# Side-chain chemistry at a minibinder interface with a Campylobacter hydrolase

A surface that mixes hydrophobic and charged side chains poses a double problem: a binder has to cover the nonpolar groups without depriving nearby charges of water or a polar partner. An isochorismatase family hydrolase from Campylobacter presented such a site to an 82-residue minibinder. Nothing was measured experimentally; all structures and binding effects were predicted by computation.

Target sequence: MQKQALFESKDCLLICIDIQEKLLPVMYNKEIILKNANILLEAARLFRLKALVSEQYPKGLGNTHSSIEFKTISKFEDFDEQDTHLQCLCLEKISFSIFNDEKIVKVIKESGCKKLIVFGIESHVCVLQSLIHALEHGYELYAIEDAMGSRSKENHDNALSFLRQKGVNIINTESFLFGLMIDAKEANFKSISALIK

Starting binder sequence: MPLSPRSERALQRARRSLRDGSEDAIDDAFALVDEVKRETGATADDLVAWFDEALEDVEDPDLLFLVRYLFSFFIDAFRQSR

Computed backbone of the complex, before any changes:
Amino acid sequence: MQKQALFESKDCLLICIDIQEKLLPVMYNKEIILKNANILLEAARLFRLKALVSEQYPKGLGNTHSSIEFKTISKFEDFDEQDTHLQCLCLEKISFSIFNDEKIVKVIKESGCKKLIVFGIESHVCVLQSLIHALEHGYELYAIEDAMGSRSKENHDNALSFLRQKGVNIINTESFLFGLMIDAKEANFKSISALIK
Amino acid sequence: MPLSPRSERALQRARRSLRDGSEDAIDDAFALVDEVKRETGATADDLVAWFDEALEDVEDPDLLFLVRYLFSFFIDAFRQSR
């Protein structure tokens, strides 16, 4: 019987939605969002996952929070295996849902990934609408609840309840990270364990 | 509260470009935000009133909703700084 991790790295696309300099500070759980977003993206670096970062009108709302460091690439084929930096596509939008932006829809489809691992802000606006629209595109969807947030806890909790009702898989950061590994023999096991302590 | 002449010009420019749905509408809305930040003695209610005036003539409901949503972040940030 072939051993298999719950998540295969080549099949997962991480999507970091709108964790931006002028948006994050007003989230009720801003510190937890930022911590777990950085953990998820470091896992993307270590496991060489494809990653997409969206920014809502960054000219006015600022770019992705400066503590989230990555090298921007233009397409997934530009990924440099010898570069140790996190490499992401970074695309701006003015729509709430990423599926209402044709460029973003195109790069998600071109990723070839069947599983979307989604986190960011706001849970009940951009994240919720993106995940609901993604259901219509046939993706297997995972919302990482402890890397998401809204300006109020009540809106965040309600969004998670709604997404769960619609069949989106709600998991947390640690469950995703361990889901990339079969056992403690994985090359990245020590690095992952150190991140979550 | 009355705006300075500079802020009033920014408000009317934003109002026109938002009404017209021009390419610069969102940029002009954020230029208004930048000018209003310099108004001494302003309250959160003043900001709400000025932003409501800038949006008064917007006909495109998608543009209206987007810019109102974006303005709400600045109002919340203003409240936290006070």

Binder helix 2 initially lay against target Y57, K59, G60 and L61, while helix 4 ran from target F96 past E122 and R151 to V26. A script chose the mutations, and each mutant was compared with its parent, the best design up to that point. Mutations always refer to the binder.

## Helices 2 and 4 around target Y57 and L61

F30N/L66G/F73W altered three hydrophobic contacts: F30 had rested on target Y57, G60 and L61, L66 on target F96, and F73 among target L23, V26, M27, E122 and R151. The mutant was a far poorer predicted binder. It could not be placed reliably on the target. Lost nonpolar surface, a helix-destabilizing glycine and an oversized indole were all plausible causes.

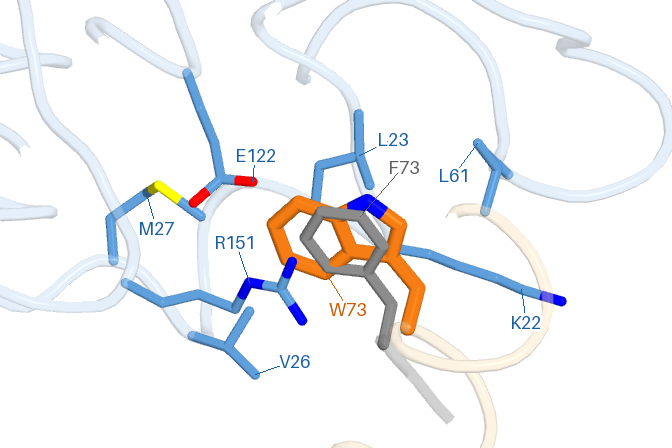
F73W beside target K22, L23, V26, M27, L61, E122 and R151, with the old side chain gray, the new one orange and target residues blue. Dashes in these pictures mark polar contacts in a single prediction; some don't hold up in repeat predictions, and the text doesn't count them.

D27K/F30H replaced the same F30 ring and an aspartate that had hydrogen-bonded to target Y57 and formed a salt bridge with target K59. The modelled interaction weakened. The lysine only grazed target Y57, and the histidine retained only target G60, although binder L66 gained target I94. Charge reversal and a more polar ring probably both contributed.

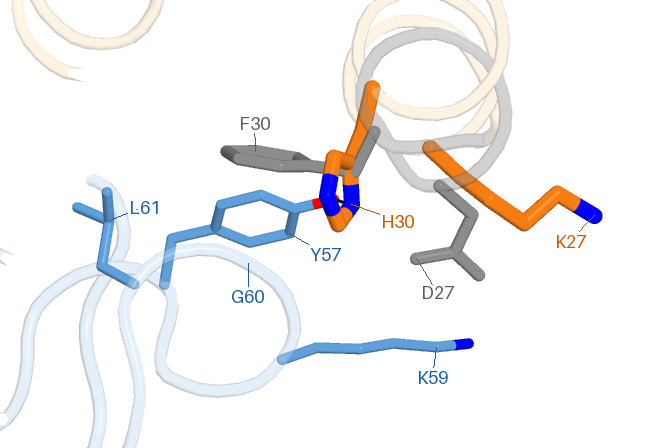
D27K and F30H with target Y57, K59, G60 and L61.

In D27E/F65H/L70V, that aspartate was lengthened, alongside changes to F65, which had no persistent target contact, and L70, which touched target L61. Predicted binding was essentially unchanged, and the starting design remained the parent. V70 still reached target L61, while E27 only brushed target Y57 and K59, and H65 target F96. The contacts did not explain why losing the aspartate's polar bonds was tolerated.

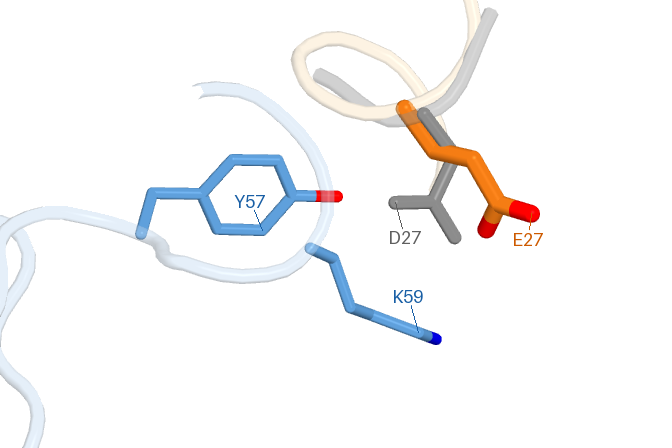
D27E with target Y57 and K59.

S7V/L70M/Q80L combined a helix 1 position outside the interface with L70, against target L61, and Q80, against target V26. The modelled interaction grew stronger, and all three mutations were carried forward. M70 now touched both target Y57 and L61, L80 stayed on target V26, and V7 made no lasting contact. Methionine's flexible reach and leucine's nonpolar match to valine could each have helped.

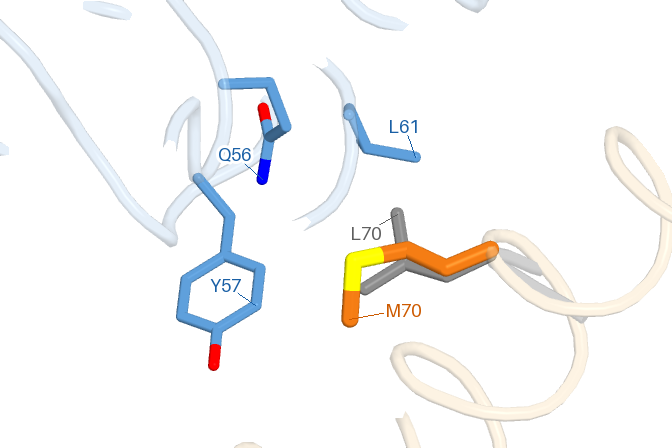
L70M with target Q56, Y57 and L61.

## The region around target R151 and the outlying binder surface

S72W/L80Y put aromatic rings in place of a serine hydrogen-bonded to target R151 and the leucine on target V26. By the model, this mutant was much less likely to bind. No dependable arrangement of the complex emerged. Tryptophan may have crowded the arginine while removing its hydroxyl partner, though the tyrosine could also have interfered.

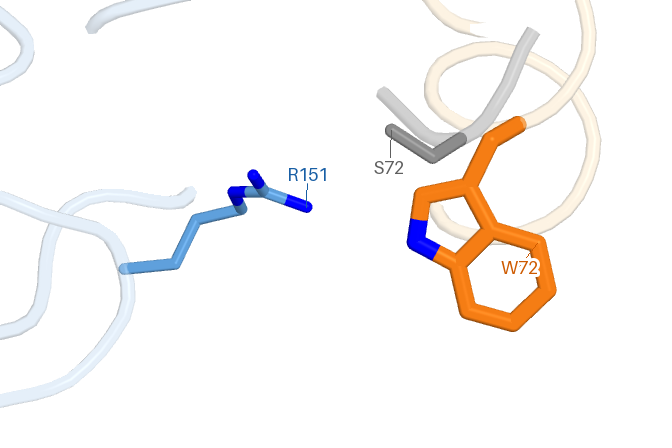
S72W with target R151.

R19A/R38K exchanged arginines in helices 1 and 2, neither in regular contact with the target. The prediction scarcely moved, and the parent was retained. The replacements also stayed clear of the interface, which probably accounted for the tolerance, although binder F74 lost its contact with target L61.

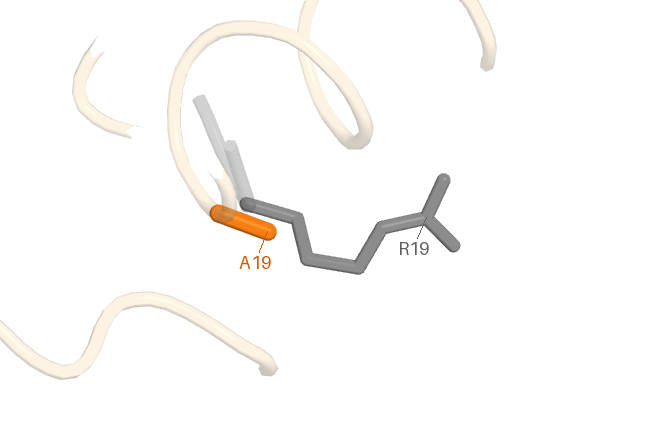
R19A, with no target residue near enough to show.

Y69F/S72A removed two hydroxyl groups. Y69 had lain against target F96, E122 and V125 and hydrogen-bonded to that glutamate, while S72 had bonded to target R151. Predicted binding fell sharply, and the model found no convincing placement. Because both replacements largely preserved shape, the result suggested that at least one of these hydrogen bonds was important.

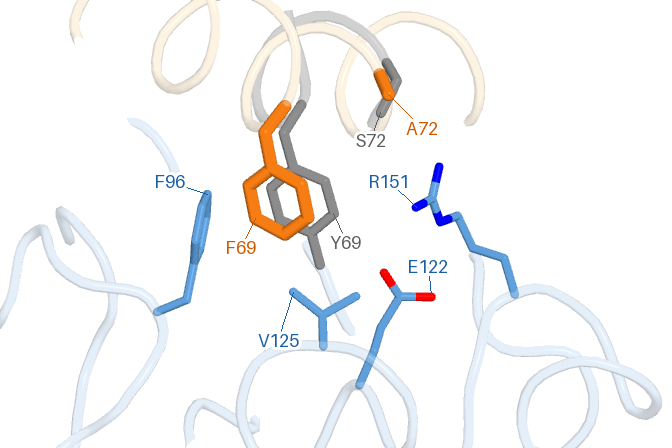
Y69F and S72A with target F96, E122, V125 and R151.

M70L/D76E reverted the methionine spanning target Y57 and L61 and extended an aspartate that touched target V26 and paired with target R151. The modelled interaction became much weaker. L70 merely skimmed target Q56, Y57 and L61, and E76 kept target V26 but lost the salt bridge. Binder F30 and L80 also lost target L61 and V26, respectively, although binder I26 gained a backbone hydrogen bond to target Y57. These chemically conservative changes may have shifted the fit of both helices.

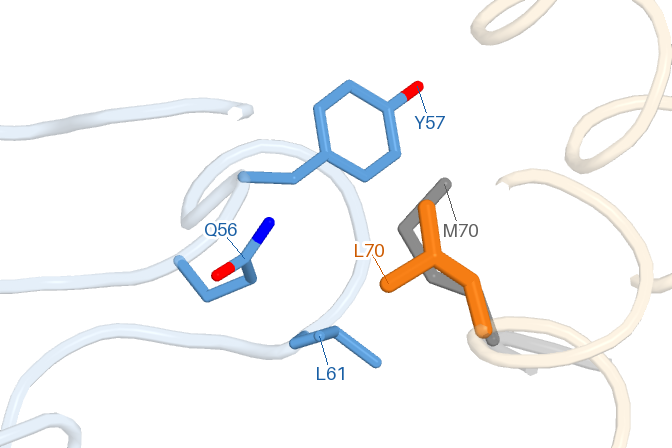
M70L with target Q56, Y57 and L61.

I26L/D76S changed the isoleucine lying on target Y57 and neutralized the aspartate paired with target R151. This was a better predicted binder and became the parent. L26 remained on target Y57, S76 touched target V26 and hydrogen-bonded to target R151, and binder S72 added a backbone hydrogen bond to that arginine. Neutral partners apparently sufficed for the charge, and leucine may have suited the helix better than β-branched isoleucine.

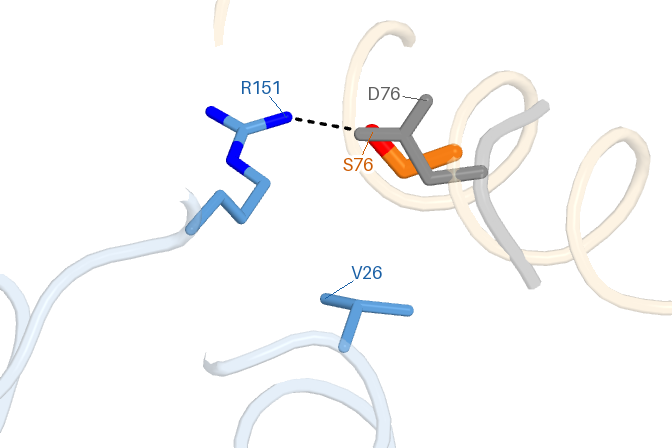
D76S with target V26 and R151.

## The binder's phenylalanines and their neighbors

L26T/F73W replaced the leucine on target Y57 and the ring seated among target L23, V26, E122 and R151. The model rated binding far less likely and gave no trustworthy complex. Both mutants containing W73 had now behaved this way, suggesting limited room for an indole, but neither isolated it, and the smaller, polar threonine could have shared responsibility.

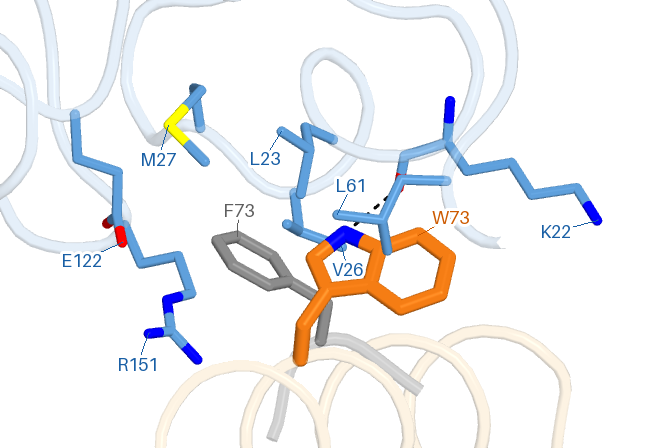
F73W with target K22, L23, V26, M27, L61, E122 and R151.

F30Y/F74Y added hydroxyls to two rings that met target L61, with F30 also covering target Y57 and G60. The result was a poorer predicted binder. Y30 kept only target G60 and Y74 disengaged, though binder L26 gained a backbone hydrogen bond to target Y57 and binder F73 reached target M27. The surface around the target leucine probably offered little to repay burying a hydroxyl.

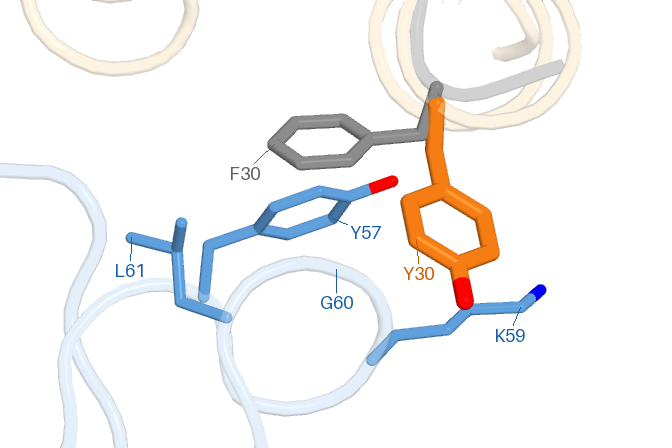
F30Y with target Y57, K59, G60 and L61.

L64K/F65L altered adjacent helix 4 residues: L64 had no stable target contact, whereas F65 by now rested on target F96. The modelled interaction strengthened, and both mutations were kept. L65 maintained that contact and K64 made none, so the contacts left the gain unexplained. A more polar binder surface or a better-fitting leucine was conceivable.

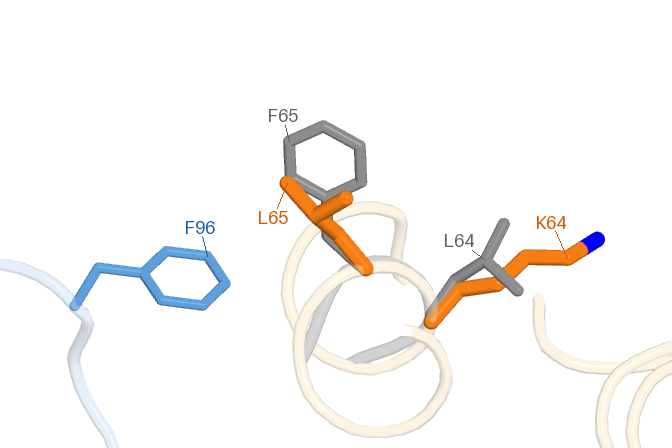
L64K and F65L with target F96.

## The supporting scaffold and the charged rim

L11G/D20E changed two helix 1 residues that had no sustained contact with the target. The mutant was a much poorer predicted binder. Neither new residue engaged the target, so the cause was presumably indirect: glycine could have loosened helix 1 and its support for the binding helices.

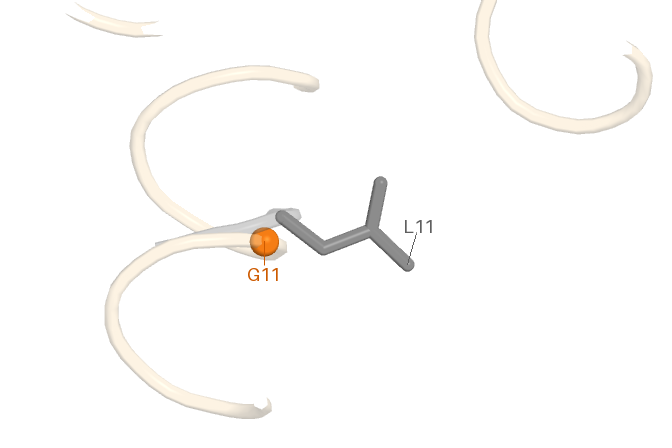
L11G, with no target residue within drawing range.

L3R/S76D changed a loop residue outside the interface and the serine that touched target V26 and bonded to target R151. Predicted binding held level, so the parent stood. R3 remained unengaged, while D76 kept target V26 and recovered the salt bridge. Serine and aspartate thus seemed comparably suitable, hinting, without proof, that I26L had contributed to the earlier gain.

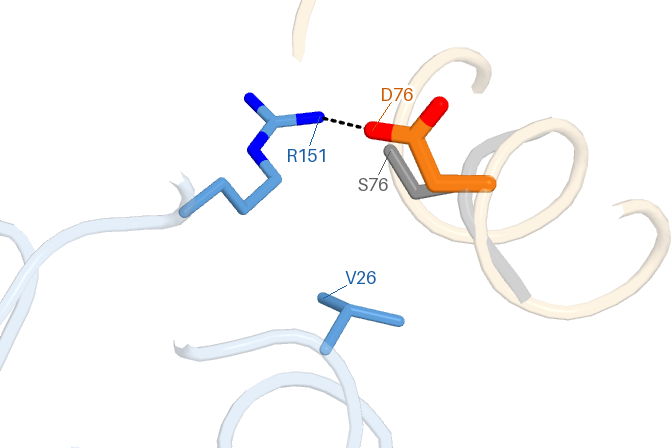
S76D with target V26 and R151.

K37E/R82E reversed two positive charges: K37 had sat close to target K22, while terminal R82 had no consistent partner. By the model, the mutant was more likely to bind, and it became the parent. Neither glutamate formed a lasting target contact. Relief of lysine–lysine repulsion was a reasonable explanation, although the change in overall charge might also have mattered.

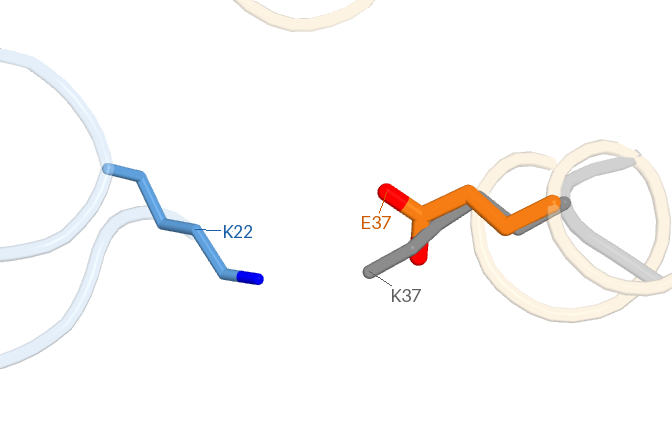
K37E with target K22.

## The aromatic face of helix 4

L26V/Y69W shortened the leucine on target Y57 and enlarged the tyrosine that met target F96, E122 and V125. The modelled interaction was weaker. The new valine still touched target Y57. W69 contacted target Q56, F96, V125 and C126 and kept the hydrogen bond to target E122, though not the packing against it; binder L66 gained target F96. Broader contact apparently failed to offset altered ring geometry or valine's lower helix propensity.

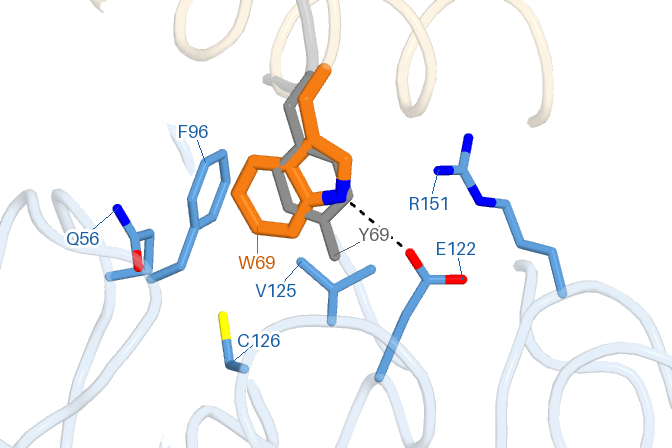
Y69W with target Q56, F96, E122, V125, C126 and R151.

L66I/F73L/F74M changed L66, on target I94, and two rings: F73, among target L23, V26, M27, E122 and R151, and F74, against target K22 and L61. Predicted binding declined. L73 retained only target L23 and R151, and M74 only target K22. The lost aromatic coverage probably outweighed the additions: I66 reached target F96, binder L26 reached target I94, and binder L26 and D27 made backbone hydrogen bonds to target Y57.

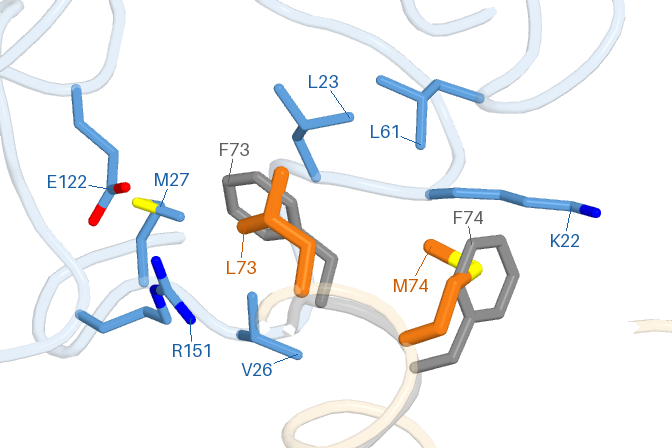
F73L and F74M with target K22, L23, V26, M27, L61, E122 and R151.

## The interface as a whole

The best design carried S7V/I26L/K37E/L64K/F65L/L70M/D76S/Q80L/R82E. It was a far better predicted binder than the starting design, with a confidently modelled interface.

Final binder sequence: MPLSPRVERALQRARRSLRDGSEDALDDAFALVDEVERETGATADDLVAWFDEALEDVEDPDLKLLVRYMFSFFISAFRLSE

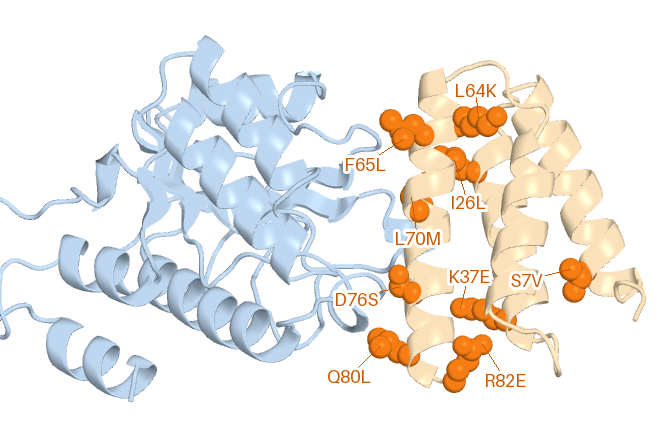
The final complex, with the target pale blue, the binder pale orange and side chains that differ from the start as orange spheres.

Because mutations came in groups, preferences at single positions remained inferences. Around target Y57 and L61, the predictions favored nonpolar cover from binder L26, F30, M70 and F74, with an acid at binder position 27 near target K59. They favored phenylalanine at binder position 73, beside target L23, V26 and M27, and leucines at binder positions 65, 66 and 80, against target F96, I94 and V26, respectively. The preferred polar partners were binder Y69 for target E122 and, for target R151, binder S72 together with serine or aspartate at position 76.

The predictions disfavored designs with lysine facing target K22 or K59, polar side chains at binder positions 30 and 74, tryptophan at 69, 72 or 73, leucine at 73, glutamate at 76, or glycine in place of helical leucines. Overall, they favored closely sized hydrophobic groups on intact helices, with hydrogen-bonding partners preserved for target E122 and R151.